The target is the large ribosomal subunit protein eL31 from Thermoprotei.

Target sequence: MATKEKEEKSVSVVVIPLRKAYYVPRPKRANKAVKLVREYVQRHFKVDEVKISNDLNEFIWSRNREKPPRRVKVSVRIIEEEESKIAIVSLAGETPS

Starting nanobody sequence: QVQLVESGGGLVQAGGSLRLSCAASGRTSKDDDFGWFRQAPGKEREIVGAILGDYDPEYYADSVRGRVTISRDYAQNTVYLQMNSLKPEDTAVYYCAASDSDGFVIIDEEKYYNYWGQGTQVTVSS

Computed backbone of the complex, before any changes:
Amino acid sequence: MATKEKEEKSVSVVVIPLRKAYYVPRPKRANKAVKLVREYVQRHFKVDEVKISNDLNEFIWSRNREKPPRRVKVSVRIIEEEESKIAIVSLAGETPS
Amino acid sequence: QVQLVESGGGLVQAGGSLRLSCAASGRTSKDDDFGWFRQAPGKEREIVGAILGDYDPEYYADSVRGRVTISRDYAQNTVYLQMNSLKPEDTAVYYCAASDSDGFVIIDEEKYYNYWGQGTQVTVSS
Repeated sequence: MATKEKEEKSVSVVVIPLRKAYYVPRPKRANKAVKLVREYVQRHFKVDEVKISNDLNEFIWSRNREKPPRRVKVSVRIIEEEESKIAIVSLAGETPS
Repeated sequence: QVQLVESGGGLVQAGGSLRLSCAASGRTSKDDDFGWFRQAPGKEREIVGAILGDYDPEYYADSVRGRVTISRDYAQNTVYLQMNSLKPEDTAVYYCAASDSDGFVIIDEEKYYNYWGQGTQVTVSS
């Protein structure tokens, strides 16, 4: 029953809103969406580095850079190494093709 | 601005089934996220499952996977939790929760859900 039993799971399922990616010019939207994913994860999981998996990156760019998804469901895995925390972010659910 | 009312709880024998309902009223949207949580005596409240927006796959906690189904009736603004093969350890108060923030959600963290129902008691006897 120690404090570590709370959310000490290696993977968290997370929803990240990407609507703010539409506040920038169309050619920059997919890059903004990726940046939003990093910012949300870094802030809420308090990690030093966020690595975006290829499946998530491809999902965000799947139609083109101008039409990223409005929200994304991801898995966040935290890895602690000495004095550094790294979040690995990948797509959590089925992605429509 | 969203009100949630659970119903359908009660006493049931082990192996039985119950269907819980969560009626949502006020400002609702098809993009709202809904979660079912439960709290057994002496334990912290935990996720049972969630339905995110209108097209995302449902999420289920491992402890109930295969035994519960979440569904949503958009016309009635109601979310359902169908529970089958109930066990005594499923005894708990069940809560419906919703998030209408445009913010970030960790699916099994109750602090990311802004609206909560009063809870409905489910008791599973041997």

All structures and binding changes described here are computational predictions, not experimental observations.

## Mutant 1

Q: What does I106->W, in the binder's CDR3 loop, do to binding?

A: It is predicted to impair binding severely. The binder's I106 rests against F45 on a target helix, and with tryptophan there the complex cannot be modelled reliably. The large indole ring may not fit the space. The starting design remains the baseline.

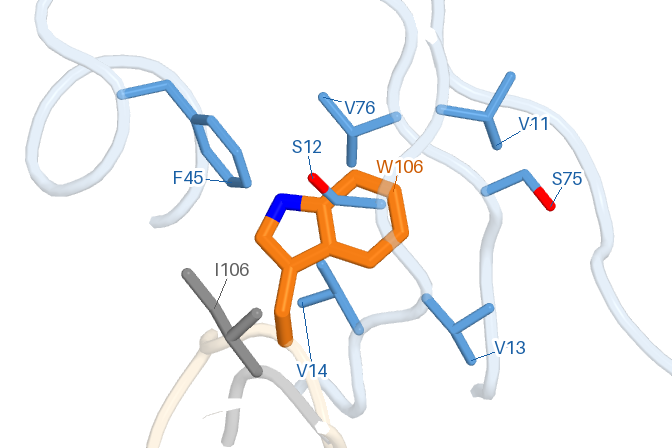
I106->W overlaid on the baseline pose near target S12, V14 and F45, with the old side chain gray, the new one orange and target residues blue. Here and below, any dashes link polar atoms that lie close in one sampled model; the text counts only contacts that most of the models share.

## Mutant 2

Q: How does the binder fare with P57->R + G103->Y, in CDR2 and CDR3?

A: Predicted binding is greatly impaired. In the baseline, P57 makes a backbone hydrogen bond to target K73, and G103 grazes target P17. The mutant has no dependable structure, and neither substitution can be blamed alone.

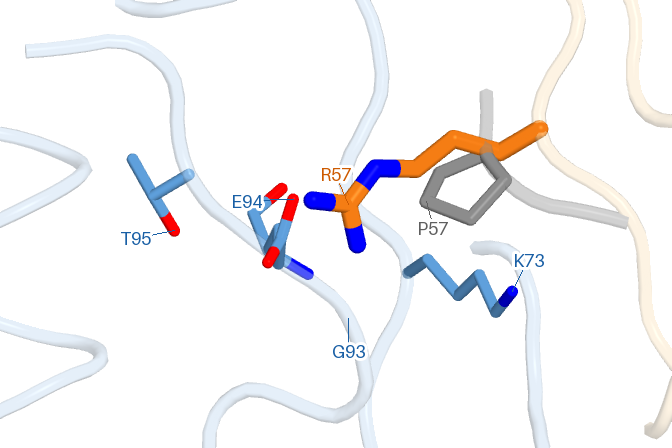
P57->R overlaid on the baseline pose beside target K73, E94 and T95.

## Mutant 3

Q: Suppose CDR2 gains an aromatic ring and CDR3 loses one, through L52->Y + F104->L?

A: The pair is predicted to impair binding sharply, leaving the binder's placement uncertain. Both original side chains make hydrophobic contacts: L52 meets target V15, while F104 nestles between the target's strand residues V14 and I16 and helix residues Y40, H44 and F45. Disturbing either site could be responsible.

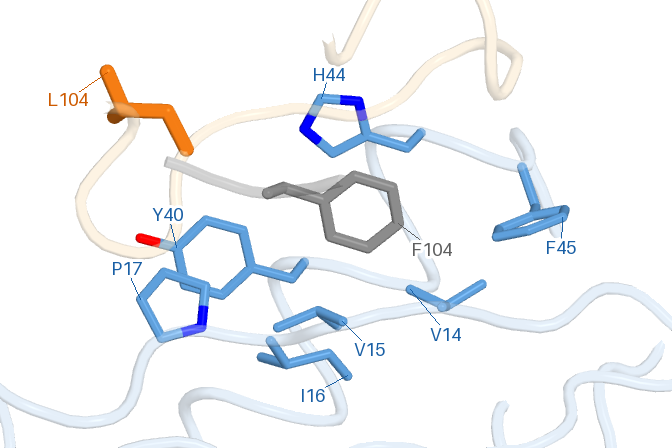
F104->L overlaid on the baseline pose among target V14, I16, Y40, H44 and F45.

## Mutant 4

Q: What about L52->W on its own?

A: This is also expected to impair binding severely, and no convincing bound arrangement emerges. Binder position 52 therefore matters even with F104 intact. The space over target V15 probably accommodates leucine more readily than a broad, rigid ring.

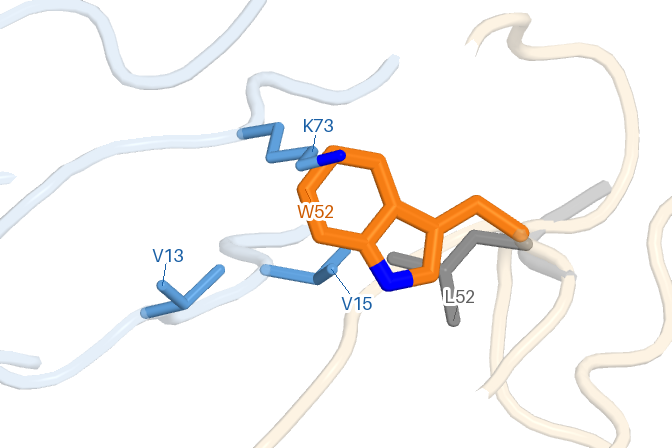
L52->W overlaid on the baseline pose near target V13, V15 and K73.

## Mutant 5

Q: What follows from D33->T + I106->R, in CDR1 and CDR3?

A: Modelled binding is impaired, so the baseline stays. The salt bridge from D33 to target R71 gives way to a faint threonine contact. R106 still meets target F45, adding contact with V14 and a hydrogen bond to S12. Elsewhere, binder D31 and I107 settle against target R71 and V15 respectively, but Y112 loses its hydrogen bond to target H44. Placing a charge beside hydrophobic residues may cost more than the new contacts repay, though the two substitutions are not separated.

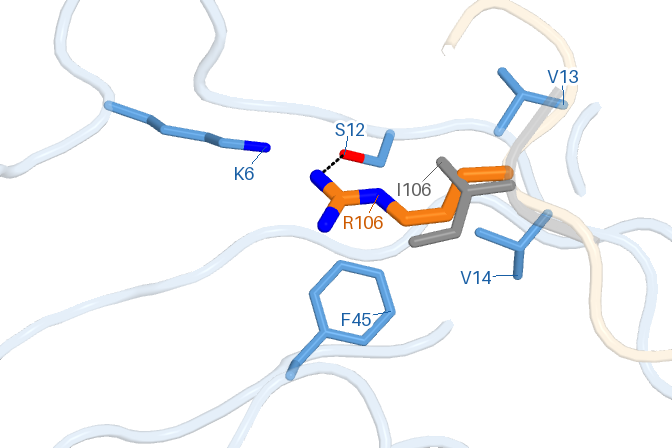
I106->R with target S12, V14 and F45.

## Mutant 6

Q: How does a smaller hydrophobic side chain perform in F104->V?

A: A large impairment of binding is predicted, with no trustworthy pose. Valine is presumably too short to span the gap between the target's strand and helix as phenylalanine does.

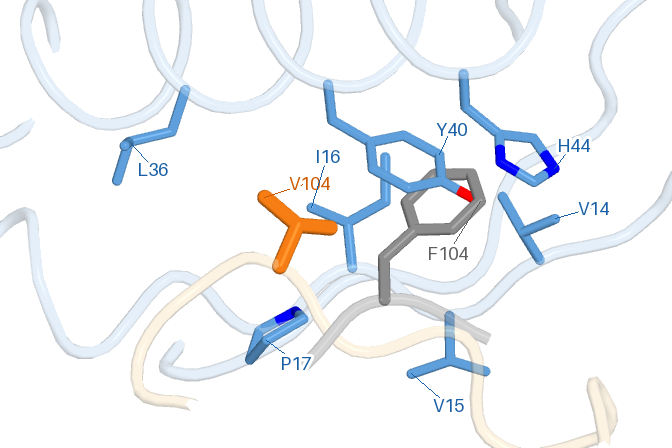
F104->V among target V14, I16, Y40 and H44.

## Mutant 7

Q: What happens when D33->M removes a charge from CDR1?

A: It is predicted to improve binding and becomes the baseline. The salt bridge from position 33 to target R71 disappears, and methionine only brushes target V15. However, binder D56 now pairs with R71, and binder I107 gains contact with target V15 and K73. The benefit may come from these adjustments more than from methionine's own contact.

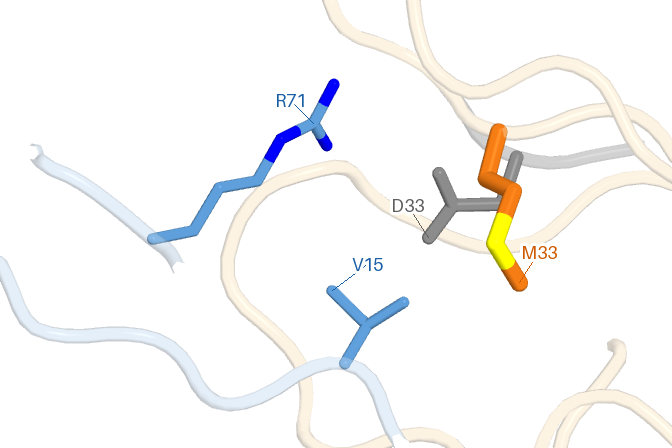
D33->M with target V15 and R71.

## Mutant 8

Q: And if another CDR1 aspartate is replaced, with D31->Y?

A: Predicted binding is essentially unchanged, and D31 is retained. Both residues hydrogen bond to target R71 through the backbone, which may explain why the side chain matters little.

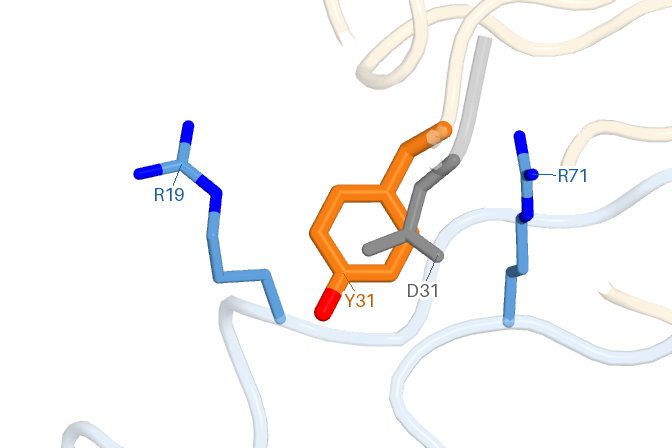
D31->Y near target R19 and R71.

## Mutant 9

Q: What is the effect of D56->L in CDR2?

A: Computed binding improves, and L56 joins M33 in the baseline. Leucine gives up the salt bridge to target R71 and instead lies against both R71 and V15. Binder M33 also closes onto V15, and framework residue R65 reaches target T95, while I107 loses contact with target K73. Arginine has a hydrocarbon stem as well as a charged tip, and together with valine it plausibly offers a good surface for leucine.

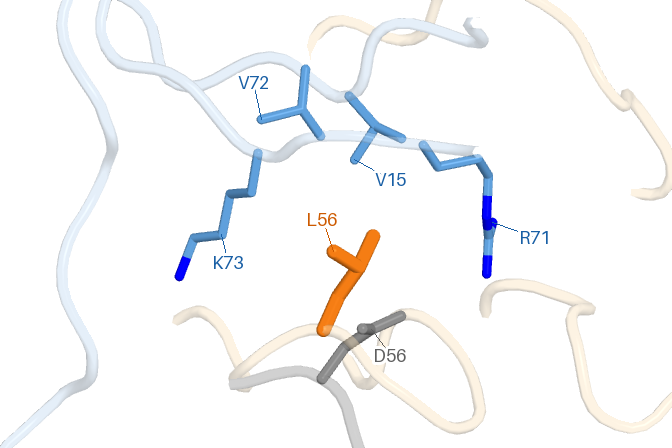
D56->L with target V15, R71 and K73.

## Mutant 10

Q: How do two polar substitutions, L52->Q + F104->S, fare?

A: They are predicted to impair binding heavily, and the complex is no longer well defined. In this baseline, L52 contacts target V15 and K73 and makes a backbone hydrogen bond to R71, while F104 still lies between strand and helix. Polar side chains probably cover these surfaces poorly, though each one's share is unknown.

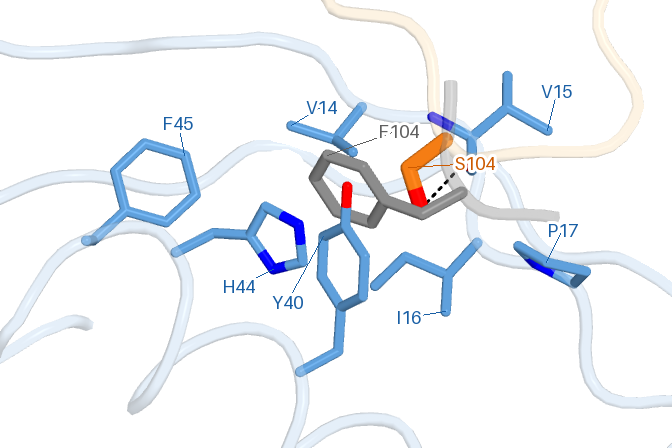
F104->S among target V14, I16, Y40, H44 and F45.

## Mutant 11

Q: What if the ring moves one place along CDR3, with F104->T + V105->F?

A: Modelled binding is strongly impaired. F105 preserves valine's backbone hydrogen bond with target V15, but T104 only skims the site that phenylalanine filled. Binder L52 and P57 lose their backbone hydrogen bonds to target R71 and K73. Binder D54 gains a salt bridge to target R70, yet binder K30 brings a like charge close to that same arginine. A ring next door apparently cannot stand in for F104.

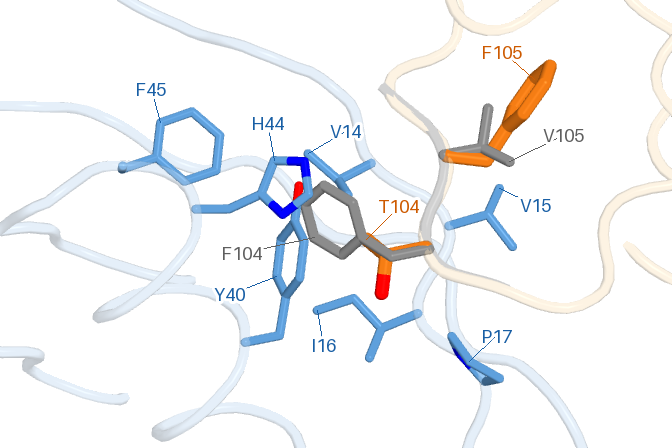
F104->T + V105->F with target V14, V15, I16, P17 and Y40.

## Mutant 12

Q: What comes of G103->R + Y112->A, both in CDR3?

A: The combination is predicted to impair binding and is set aside. R103, like glycine, makes only glancing contact with target V15 and P17, and A112 loses tyrosine's light touch on target H44. Binder M33 and L56 both come away from target V15, although V105 gains contact there and I107 regains target K73. That exchange may be unfavorable, but it cannot be traced to one substitution.

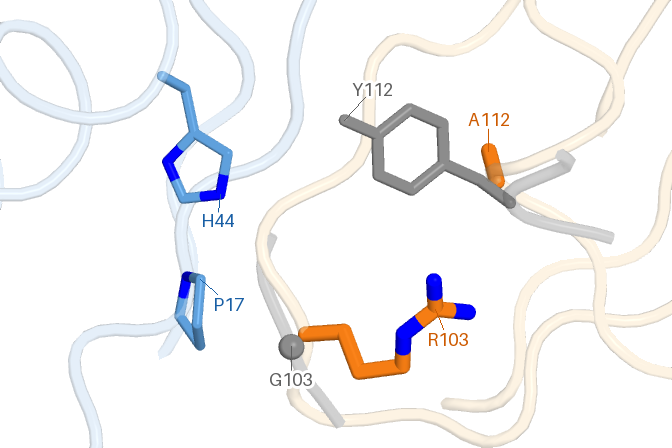
G103->R + Y112->A with target P17 and H44.

## Mutant 13

Q: How does an amide serve in F104->N?

A: It is expected to impair binding greatly, and no reliable pose is found. Asparagine is small and costly to strip of water, so it likely makes a poor partner for target V14, I16 and Y40, which flank the baseline's ring.

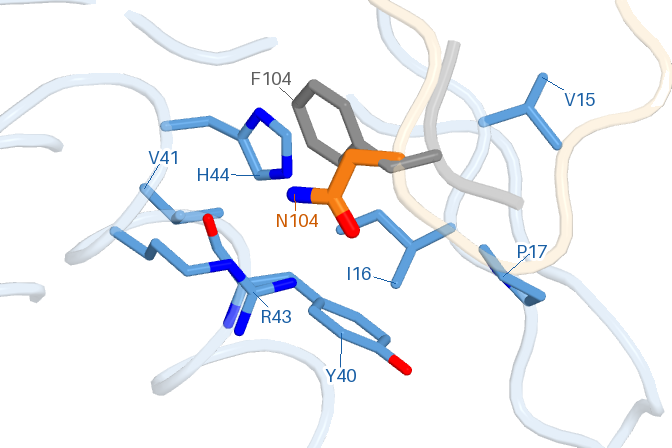
F104->N near target I16, Y40 and H44.

## Mutant 14

Q: Where does G103->L + I106->Y leave the binder?

A: Predicted binding is severely impaired, with the bound structure unresolved. In the baseline, G103 lies lightly by target V15 and P17, and I106 sits against target V14 and F45. Crowding by a ring at 106 would echo I106->W, but the leucine may contribute too.

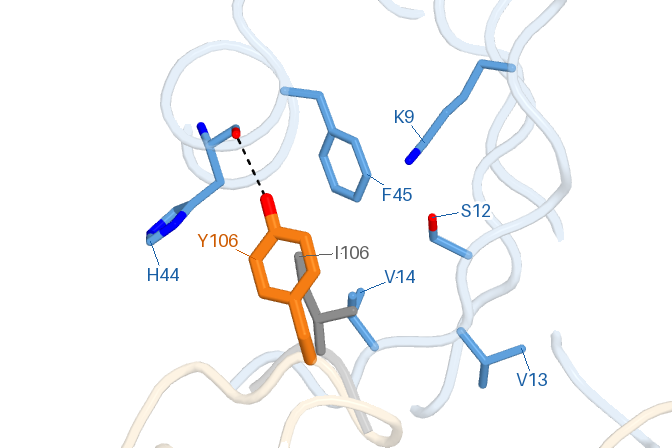
I106->Y near target S12, V14, H44 and F45.

## Mutant 15

Q: What does S101->P + G103->N do in CDR3?

A: It is predicted to improve binding, and both substitutions enter the baseline. P101 grazes target R71, where serine had no lasting contact, and N103 touches target V15 and P17 as lightly as glycine did. Binder R65 leaves target T95. These contacts do not explain the gain. Adding proline and removing glycine both restrict a backbone, so a steadier loop is one possibility.

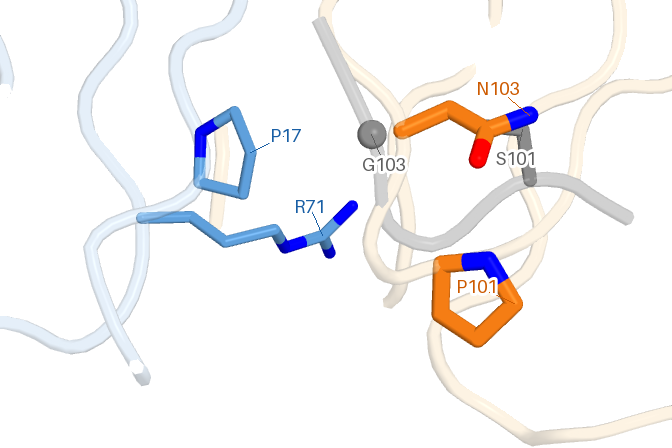
S101->P + G103->N with target P17 and R71.

## Mutant 16

Q: What should we expect from P57->E + I106->L?

A: Computed binding is sharply impaired. P57 leans on target K73 and makes a backbone hydrogen bond to it, whereas E57 only brushes target K73 and T95. L106 meets target S12 and V14 instead of F45. Binder L52 also loses K73, and L56 loses target V15 and R71. Proline may hold CDR2 in shape, and isoleucine's branching may suit F45, but this pair cannot distinguish those effects.

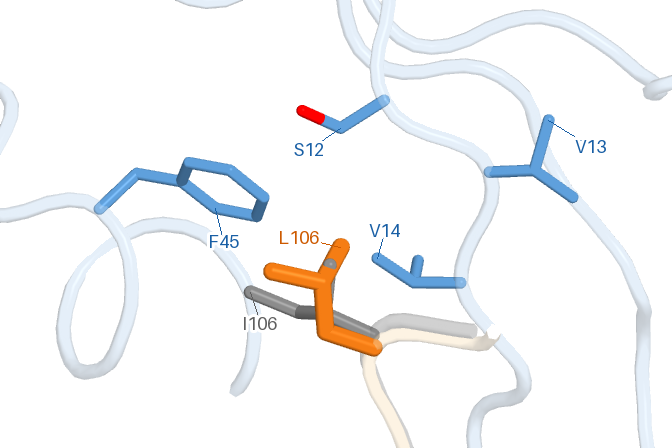
I106->L with target S12, V14 and F45.

## Mutant 17

Q: How does the same isomer swap play out one position later, as I107->L?

A: Predicted binding stays about level, so I107 remains. Leucine keeps the backbone-to-backbone hydrogen bond with target V13 and the contacts with V13 and V15. This part of the strand seems to accept either shape.

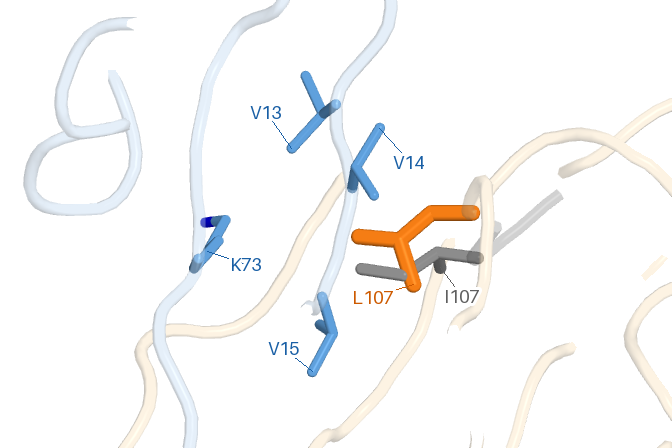
I107->L with target V13, V15 and K73.

## Mutant 18

Q: What happens when the CDR3 proline is exchanged through P101->A?

A: No appreciable change in binding is predicted, and the baseline keeps P101. Both residues make only marginal contact with target R71. Proline's ring thus appears unnecessary for the earlier gain, which could stem from N103, from losing serine, or from both.

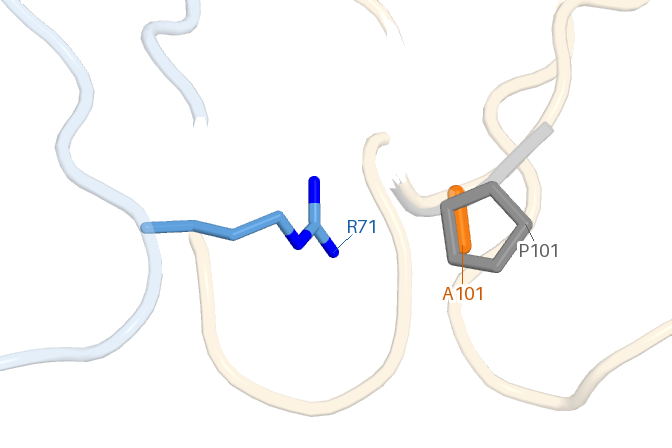
P101->A beside target R71.

## What the target wants

The best design is mutant 15, which carries D33->M + D56->L + S101->P + G103->N and is predicted to bind far better than the starting nanobody.

Final sequence: QVQLVESGGGLVQAGGSLRLSCAASGRTSKDDMFGWFRQAPGKEREIVGAILGDYLPEYYADSVRGRVTISRDYAQNTVYLQMNSLKPEDTAVYYCAASDPDNFVIIDEEKYYNYWGQGTQVTVSS

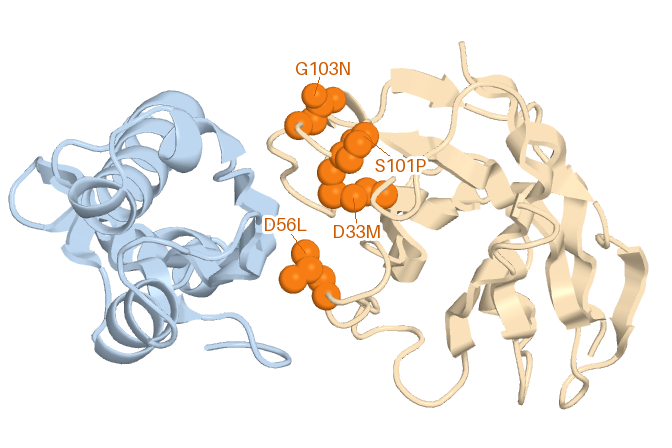
The final complex, with the target pale blue, the binder pale orange and the side chains that differ from the start as orange spheres.

The predictions favor a binder whose CDR3 pairs with the target's strand, with the backbones of V105 and I107 hydrogen bonded to target V15 and V13. Above all, they favor phenylalanine at 104, lodged among target V14, I16, Y40 and H44. Every mutant with a smaller or polar residue there fares much worse. Isoleucine is preferred at 106, against target F45, while 107 accepts isoleucine or leucine. Around this core, binder D102 forms a salt bridge with target R19, Y112 hydrogen bonds to target H44, and Y59 rests on target V13, though none of these is tested alone.

Near target V15, R71 and K73, the predictions favor nonpolar, nonaromatic side chains: methionine at binder position 33 and leucine at 52 and 56, with proline retained at 57. Salt bridges from 33 and 56 are dispensable, and position 31 takes aspartate or tyrosine. At the edge of the interface, asparagine at 103 does well alongside proline or alanine at 101.

The clearest things to avoid are removing the ring at 104 and placing tryptophan at 52 or 106. Other replacements at 52 and 106, charged residues at 57, larger residues at 103 and alanine at 112 also look unfavorable in the predictions, but that evidence comes only from paired substitutions.